Minibinder design against a YokE-like PH domain

The site on this YokE-like PH domain-containing protein from Frankiaceae posed a problem of mixed chemistry. Exposed aromatic and aliphatic side chains lay among charges of both signs, hydroxyls and open backbone groups. A binder had to cover the nonpolar patches without stranding the polar groups between them.

Target sequence: MGAGLFVENPVSVTCFLRGAADAVPPRWSFGVLILDGRTLTWRSFYYCSRNRVTRLPSRLDVEQVREVRGAEKFKIKADLFRIVVCQSTSGRLELGLPALDVPLVRRAIQRDQGESFPVSG

Starting minibinder, 94 residues: QEELDKEDIKLFIKALRDLAHRMLKIAKKIGNESSQELIETLEEMLQRLQRIEEALNREDRYKEATEELFEIFEELQRVLERFYEENKDDIESQ

Computed backbone of the complex, before any changes:
Amino acid sequence: MGAGLFVENPVSVTCFLRGAADAVPPRWSFGVLILDGRTLTWRSFYYCSRNRVTRLPSRLDVEQVREVRGAEKFKIKADLFRIVVCQSTSGRLELGLPALDVPLVRRAIQRDQGESFPVSG
Amino acid sequence: QEELDKEDIKLFIKALRDLAHRMLKIAKKIGNESSQELIETLEEMLQRLQRIEEALNREDRYKEATEELFEIFEELQRVLERFYEENKDDIESQ
């Protein structure tokens, strides 16, 4: 039921978030990233010091995908997590995602950045 | 350990269910012996998630549900690590 024009339901991804961008927690916080069409929303588990729900900036540039390293391993266990480092107009942010979900999230980010029409030629 | 509220528990269940389904899709496509063991483990975890959700509709045992969700999450992490190492080339070609 409900499979009509919308081919995919919103996708939920476990996600650690931190950064300097507006409304983003400054330290690694655990929650769920919700991919809903062109919108990326993050909801903190537990009470956070700033916001429980964060709508991520609409224009994100993925600068790097790296492994979890150093002291991050105390919060973000498992070799399966990767850190997607993004830049936005309001600052840098980082997403800790299961490795299997990195391509899914990268595609959502890149689609939201307004793909231009192909130039013929 | 601080308990999640009902809405957080539902979101956590959905996130774990979505991850398990993505892994099931890959495991069924690869179809080797390690994939069959993974499929069985994931189906058991999905049943556990469903029982938590059903119990949550009847009872307010949020602390117990929170604890079990983190146990499932940690188990998924261990299973994912093992499966990824055994099937890295096949997974990355997806």
């Amino acid at each position: 039921m409900g499979a009509g024009l919308f081919v995919e339901n919103p996708v939920s991804v476990t996600c650690f978030l931190r950064g300097a961008a507006d409304a983003v927690p400054p330290r690694w916080s655990f929650g769920v990233l919700i991919l809903d069409g062109r919108t990326l929303t993050w909801r903190s588990f537990y009470y956070c010091s700033r916001n429980r729900v964060t709508r991520l900036p609409s224009r994100l540039d993925v600068e790097q995908v790296r492994e979890v390293r150093g002291a991050e391993k105390f919060k973000i266990k498992a070799d399966l997590f990767r850190i997607v480092v993004c830049q936005s107009t309001s600052g840098r942010l980082e997403l800790g995602l299961p490795a299997l979900d990195v391509p899914l999230v990268r595609r959502a980010i890149q689609r939201d950045q307004g793909e231009s029409f192909p130039v013929s030629g | 350990q601080e308990e999640l509220d009902k809405e957080d528990i539902k979101l956590f269940i959905k996130a774990l269910r979505d991850l398990a389904h993505r892994m099931l899709k890959i495991a069924k496509k690869i179809g080797n012996e390690s994939s069959q063991e993974l499929i069985e483990t994931l189906e058991e975890m999905l049943q556990r998630l469903q029982r938590i959700e059903e119990a949550l509709n009847r009872e307010d045992r949020y602390k117990e549900a929170t604890e079990e969700l983190f146990e499932i999450f940690e188990e998924l992490q261990r299973v994912l690590e093992r499966f990824y190492e055994e099937n890295k080339d096949d997974i990355e070609s997806q």

The starting design faced the site with its N-terminal loop and helices 1 and 3. All structures and mutation effects described here came from prediction, and none was measured. A script chose the mutations, and each trial was compared with the parent sequence, meaning the best design up to that point.

Trial 1. F73H, in helix 3, was predicted to bind more tightly. The phenylalanine had rested against target T14, F30 and F81. Histidine kept the contacts with T14 and F30 and added a hydrogen bond to T14. A ring with polar nitrogens probably suited a spot where a hydroxyl sat among aromatics. F73H was carried forward.

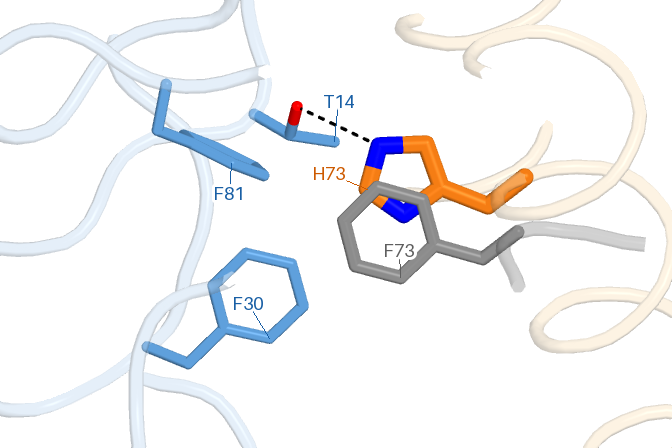
F73H near target T14, F30 and F81, with the old side chain gray, the new one orange and target residues blue. The close-ups each come from a single predicted structure, whose polar contacts are dashed; the discussion ignores those that don't recur across predictions.

Trial 2. D5L with K14H came out far behind in the prediction, and no reliable binding arrangement emerged. In the parent sequence, loop residue D5 had formed salt bridges with target R43 and R52, while K14 in helix 1 had hydrogen-bonded to the backbone of target P10. Histidine may have been too short to reach that backbone, but neither mutation could be blamed individually. Both were dropped.

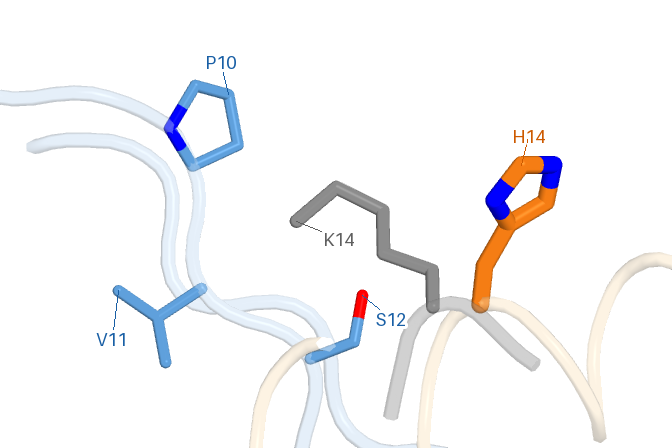
K14H beside target P10, V11 and S12.

Trial 3. With E3A and L11D, the modelled interface improved. Loop position 3 only grazed target Y46 before and after. In helix 1, L11 had leaned on target R43, whereas D11 formed a salt bridge with it and touched target V32. Binder D5 and E7 lost their own bridges to R43. Placing a carboxylate beside that arginine was the likelier source of the gain, although it was not tested alone. Both mutations were kept.

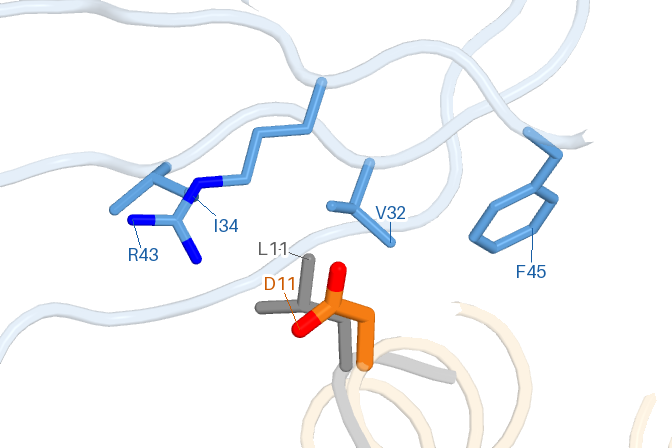
L11D among target V32, I34, R43 and F45.

Trial 4. The predicted effect of D8S with Q77Y was positive. In helix 1, serine exchanged the aspartate's salt bridge to target R52 for a hydrogen bond, and bonded to the backbone of target F45 instead of Y46. In helix 3, Q77 had hydrogen-bonded to the backbone of target L80. Tyrosine instead lay across target P98, L100 and D101 and hydrogen-bonded to D101, plausibly matching a nonpolar patch edged by an acid. The two mutations shared the credit and entered the parent sequence.

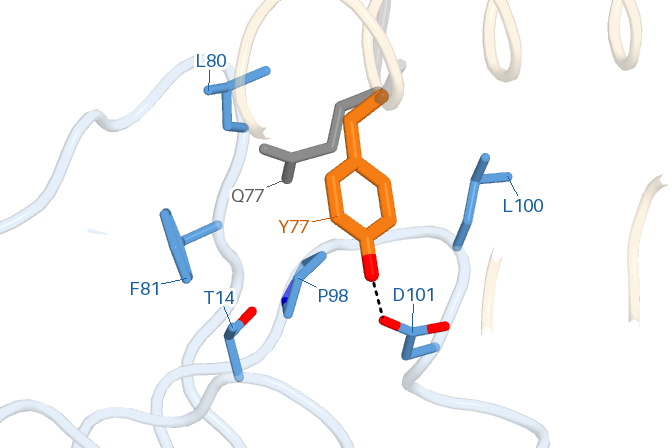
Q77Y with target T14, L80, F81, P98, L100 and D101.

Trial 5. F12Y with R22I, both in helix 1, was predicted to bind far more weakly, and the binder could not be placed with confidence. F12 had nestled against target T14 and F45, where an added hydroxyl may have been hard to accommodate. R22 had paired with target D101 and lain along L104, and isoleucine could not supply its charge. The pair was discarded.

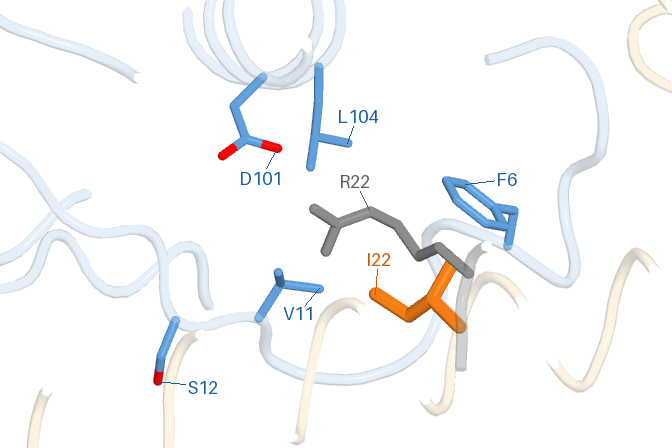
R22I near target F6, V11, S12, D101 and L104.

Trial 6. Under S8V and K14T, the modelled interface deteriorated sharply. Valine still touched target F45 but lacked the serine's hydrogen bonds to the F45 backbone and R52. Threonine lost the lysine's bond to the backbone of target P10 and found no lasting partner. Stripping polar anchors from two points on helix 1 probably explained the loss, in unknown proportions. Neither mutation was retained.

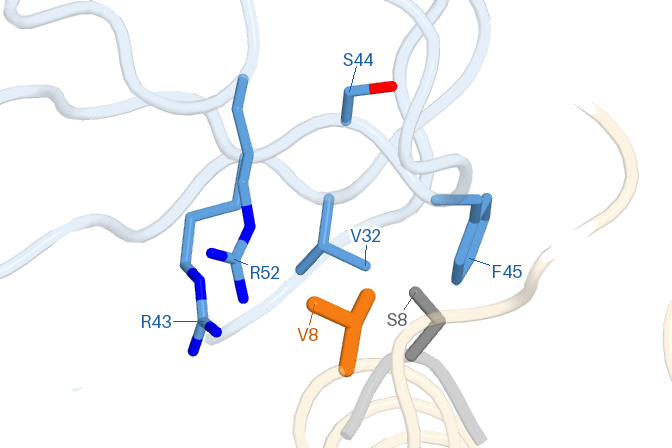
S8V beside target V32, R43, S44, F45 and R52.

Trial 7. H73S with E74D, neighbors in helix 3, fell far behind in the prediction, which left the binder's placement uncertain. H73 had hydrogen-bonded to target T14 and touched F81, while E74 had formed a salt bridge with target K77. Aspartate preserved the charge, whereas serine removed an entire ring, making H73S the more suspect change. The parent sequence stood.

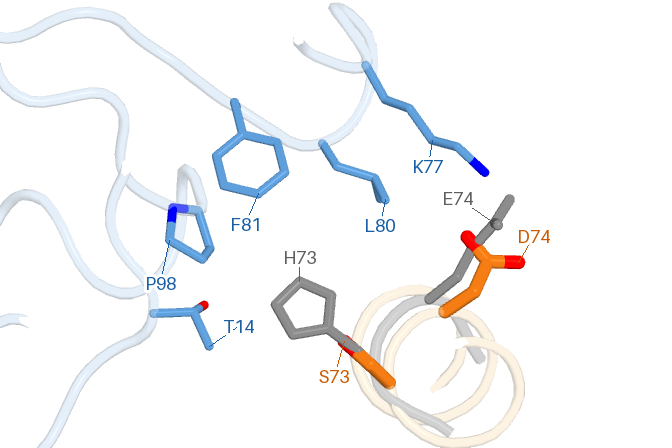
H73S and E74D, laid onto the earlier design's pose, with target T14, K77, L80, F81 and P98.

Trial 8. For F12L with Y77F, the predicted effect was strongly negative. Leucine kept contact with target F45 but lost T14. Phenylalanine, with no hydroxyl to offer target D101, left the tyrosine's patch for target K77, L80 and F81. The whole binder shifted, and its N-terminal loop let go of target Y46. The hydroxyl may have helped hold helix 3 in register, though the smaller residue at 12 could also have contributed. Both mutations were set aside.

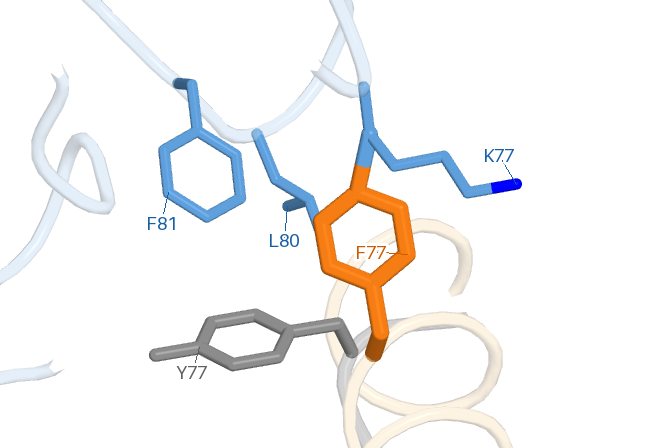
Y77F near target K77, L80 and F81, with the old binder laid onto the new pose.

Trial 9. E7F with E81K was predicted to bind much more weakly. E7 in helix 1 had only brushed target R43 and R52, and phenylalanine made no persistent contact. In helix 3, K81 traded the glutamate's contact with target L100 for a salt bridge to target D79. Elsewhere, binder S8 lost its hydrogen bond to R52, while several nonpolar contacts appeared. These changes did not clearly account for so large a loss, and the pair was dropped.

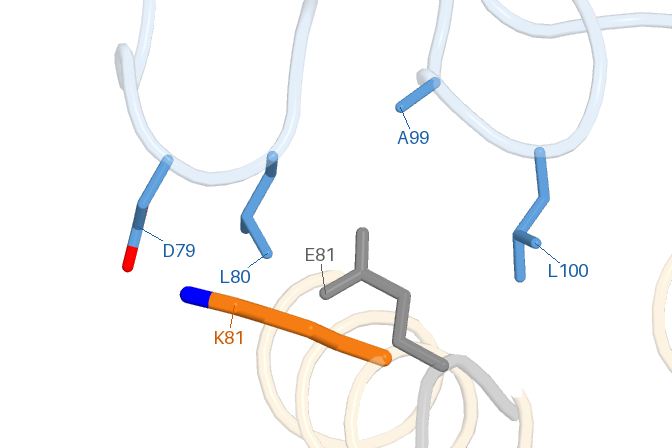
E81K with target D79, L80, A99 and L100.

Trial 10. E74I alone made the modelled interface deteriorate severely, leaving no trustworthy arrangement of the complex. The glutamate had paired with target K77 and touched target L80. Isoleucine might have suited the leucine but offered nothing to the lysine, which suggested that this position needed its negative charge. E74 stayed.

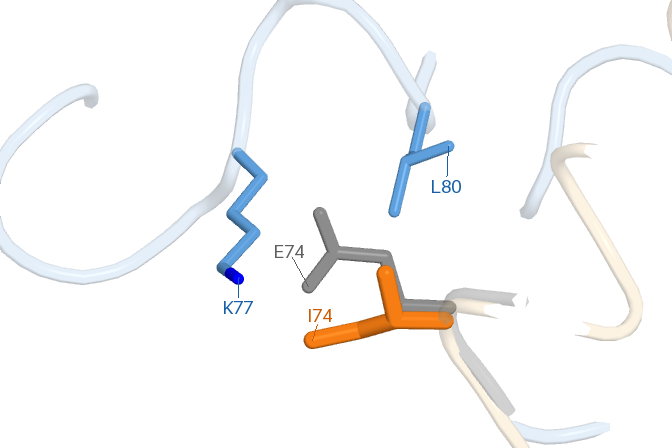
E74I, laid onto the earlier design's pose, beside target K77 and L80.

Trial 11. E2W with L4T, both in the N-terminal loop, came out behind in the prediction. Tryptophan touched target Y46, as glutamate had. Threonine stayed against target F45 and hydrogen-bonded to its backbone, but lost the leucine's contact with Y46. Binder A3 gained a backbone hydrogen bond to target Y47, while Q1 lost its bond to Y46. This mixed exchange gave no clear reason for the decline. Neither mutation was carried forward.

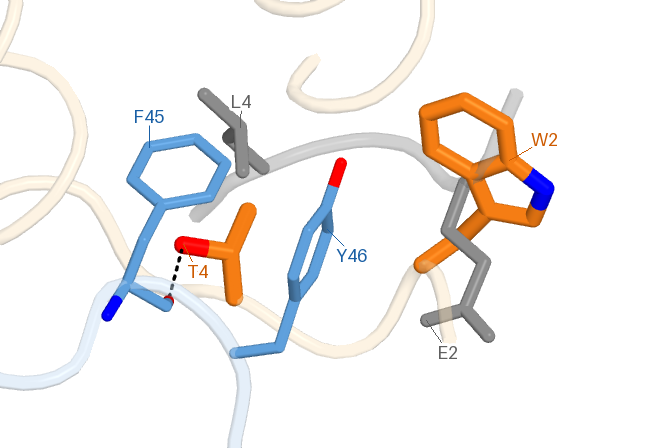
L4T and E2W against target F45 and Y46.

Trial 12. The predicted effect of E7D with Y77F was heavily negative. Position 7 remained at the margin, just skimming target R52. Phenylalanine touched target L80 and P98 but lost L100 and the hydrogen bond to D101. Y77F had now accompanied a large loss with two different partners, which implicated the tyrosine hydroxyl without isolating it. The parent sequence was unchanged.

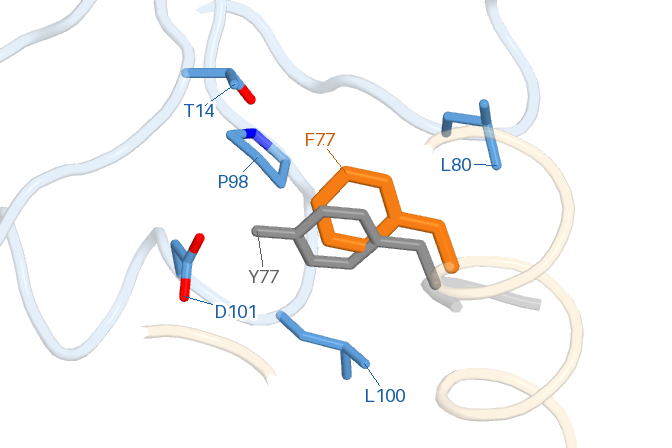
Y77F among target T14, L80, P98, L100 and D101.

Trial 13. R22I with E81K was predicted to bind far more weakly. Isoleucine gave up the arginine's salt bridge to target D101 and its contact with L104, and only grazed target A3 and V11. K81 scarcely reached target L100, which the glutamate had rested against. The lost ion pair was a plausible cause, but each mutation had already appeared in another poor variant, so both remained suspect and were rejected.

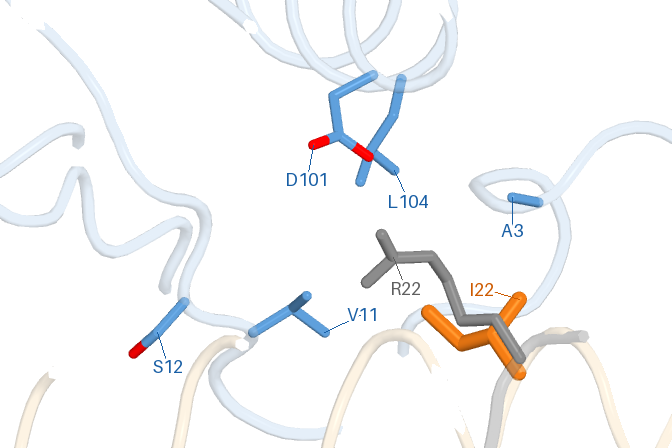
R22I with target A3, V11, S12, D101 and L104.

Trial 14. M23W with I91V came out ahead in the prediction. In helix 1, methionine had made no consistent contact in the parent sequence, whereas tryptophan reached target L100. Position 91 in helix 3 stayed clear of the target with either residue, and binder D5 picked up a contact with target Y47. Covering the exposed leucine with a large ring was the likelier benefit, although the pair was not separated. Both joined the parent sequence.

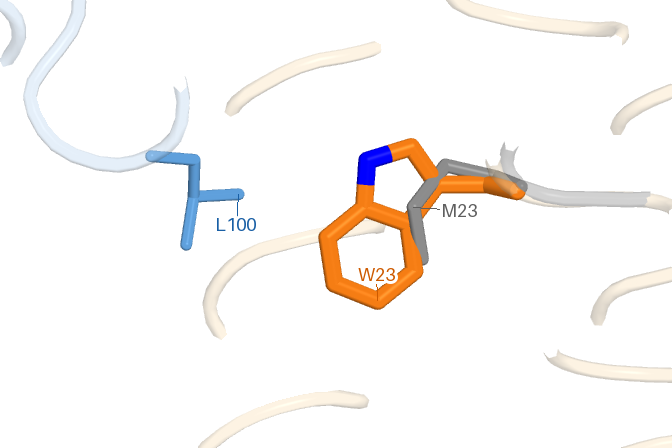
M23W beside target L100.

Trial 15. With L80M and Y84W in helix 3, the modelled interface deteriorated. Methionine settled against target L100, which binder L80 had hardly reached, and tryptophan touched L100 as Y84 had. The contacts did not explain the decline, though crowding was possible with binder W23, Y77 and E81 already around that leucine. The mutations were not kept.

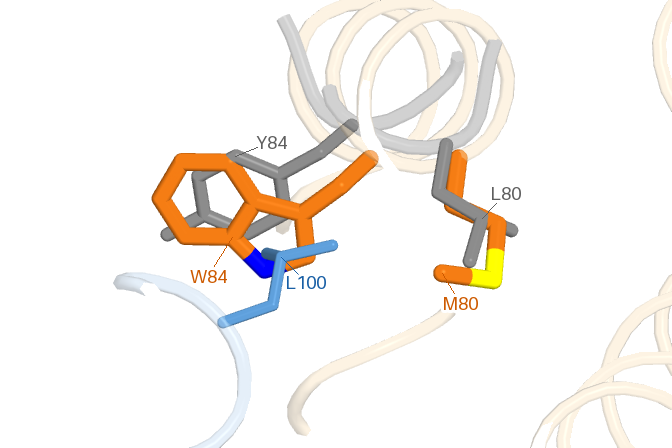
Y84W and L80M around target L100.

Trial 16. E81L left predicted binding about the same. Leucine lay against target L100 just as glutamate had. The negative charge at this position therefore seemed dispensable, and a more hydrophobic side chain brought no evident advantage. E81 remained in the parent sequence.

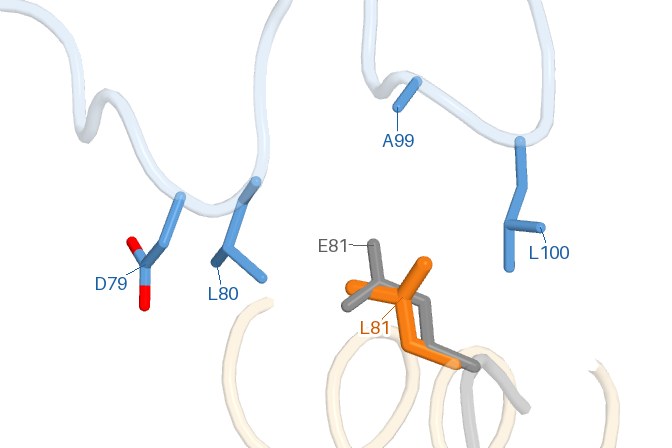
E81L near target D79, L80, A99 and L100.

Trial 17. For D5P with E74D, the predicted effect was neutral. Proline kept the contact with target Y47 but gave up the salt bridge to R52. D74 preserved the salt bridge to target K77 and touched target L80. A shorter acid apparently sufficed there, which pointed further toward H73S as the problem in trial 7. Likewise, the charge of binder D5 seemed nonessential in this background. Neither mutation was adopted.

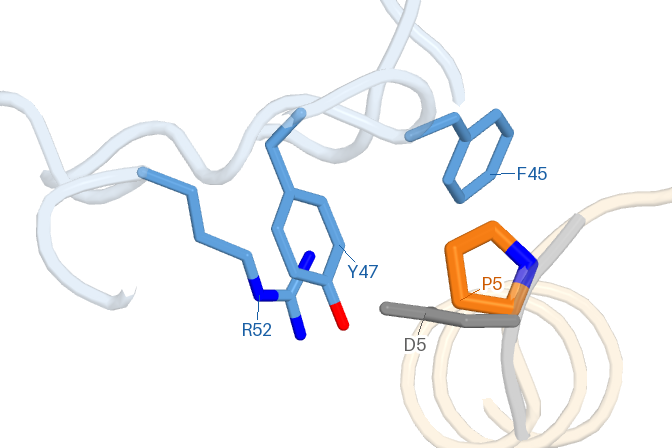
D5P with target F45, Y47 and R52.

Trial 18. L4V came out level in the prediction. Leucine had touched target F45, and valine touched both F45 and Y46. Binder A3 gained a backbone hydrogen bond to target Y47, while D5 lost its contact with that residue. Either aliphatic side chain seemed adequate in this loop, and L4 was retained.

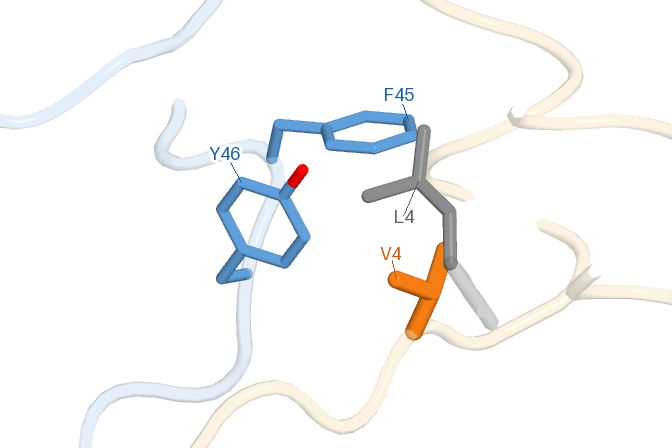
L4V against target F45 and Y46.

The best design overall came from trial 14 and carried E3A, D8S, L11D, M23W, F73H, Q77Y and I91V. Its interface was modelled with confidence, and it came out far ahead of the starting design in the prediction.

Final sequence: QEALDKESIKDFIKALRDLAHRWLKIAKKIGNESSQELIETLEEMLQRLQRIEEALNREDRYKEATEELFEIHEELYRVLERFYEENKDDVESQ

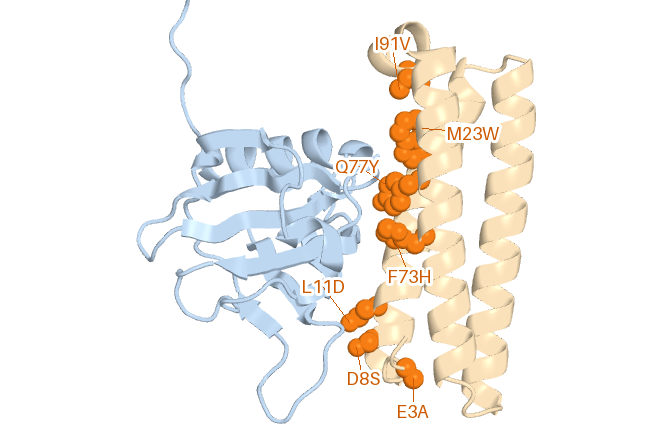
The final complex, with the target pale blue, the binder pale orange and side chains that differ from the start as orange spheres.

The predictions favored side chains that matched the target's polar groups while covering nearby nonpolar surface. On helix 3, the clearest preferences were histidine at 73 for target T14 and an acid at 74 for target K77, each supported by a single mutation. Paired mutations also supported tyrosine at 77, with its ring on target P98 and L100 and its hydroxyl on D101.

On helix 1, where all the evidence came from pairs, the predictions favored a small hydrogen-bonding residue at 8 for the target F45 backbone and R52, aspartate at 11 for target R43, and phenylalanine at 12 against target T14 and F45. They also favored long basic side chains at 14 and 22, reaching the target P10 backbone and D101 respectively, and tryptophan at 23 over target L100.

Binder positions 4, 5 and 81 tolerated some substitution without predicted gain. The predictions disfavored variants that replaced the polar anchors at 8, 22, 74 or 77 with nonpolar groups, shrank H73, placed lysine at 81, or added further bulk at 80 and 84 around target L100.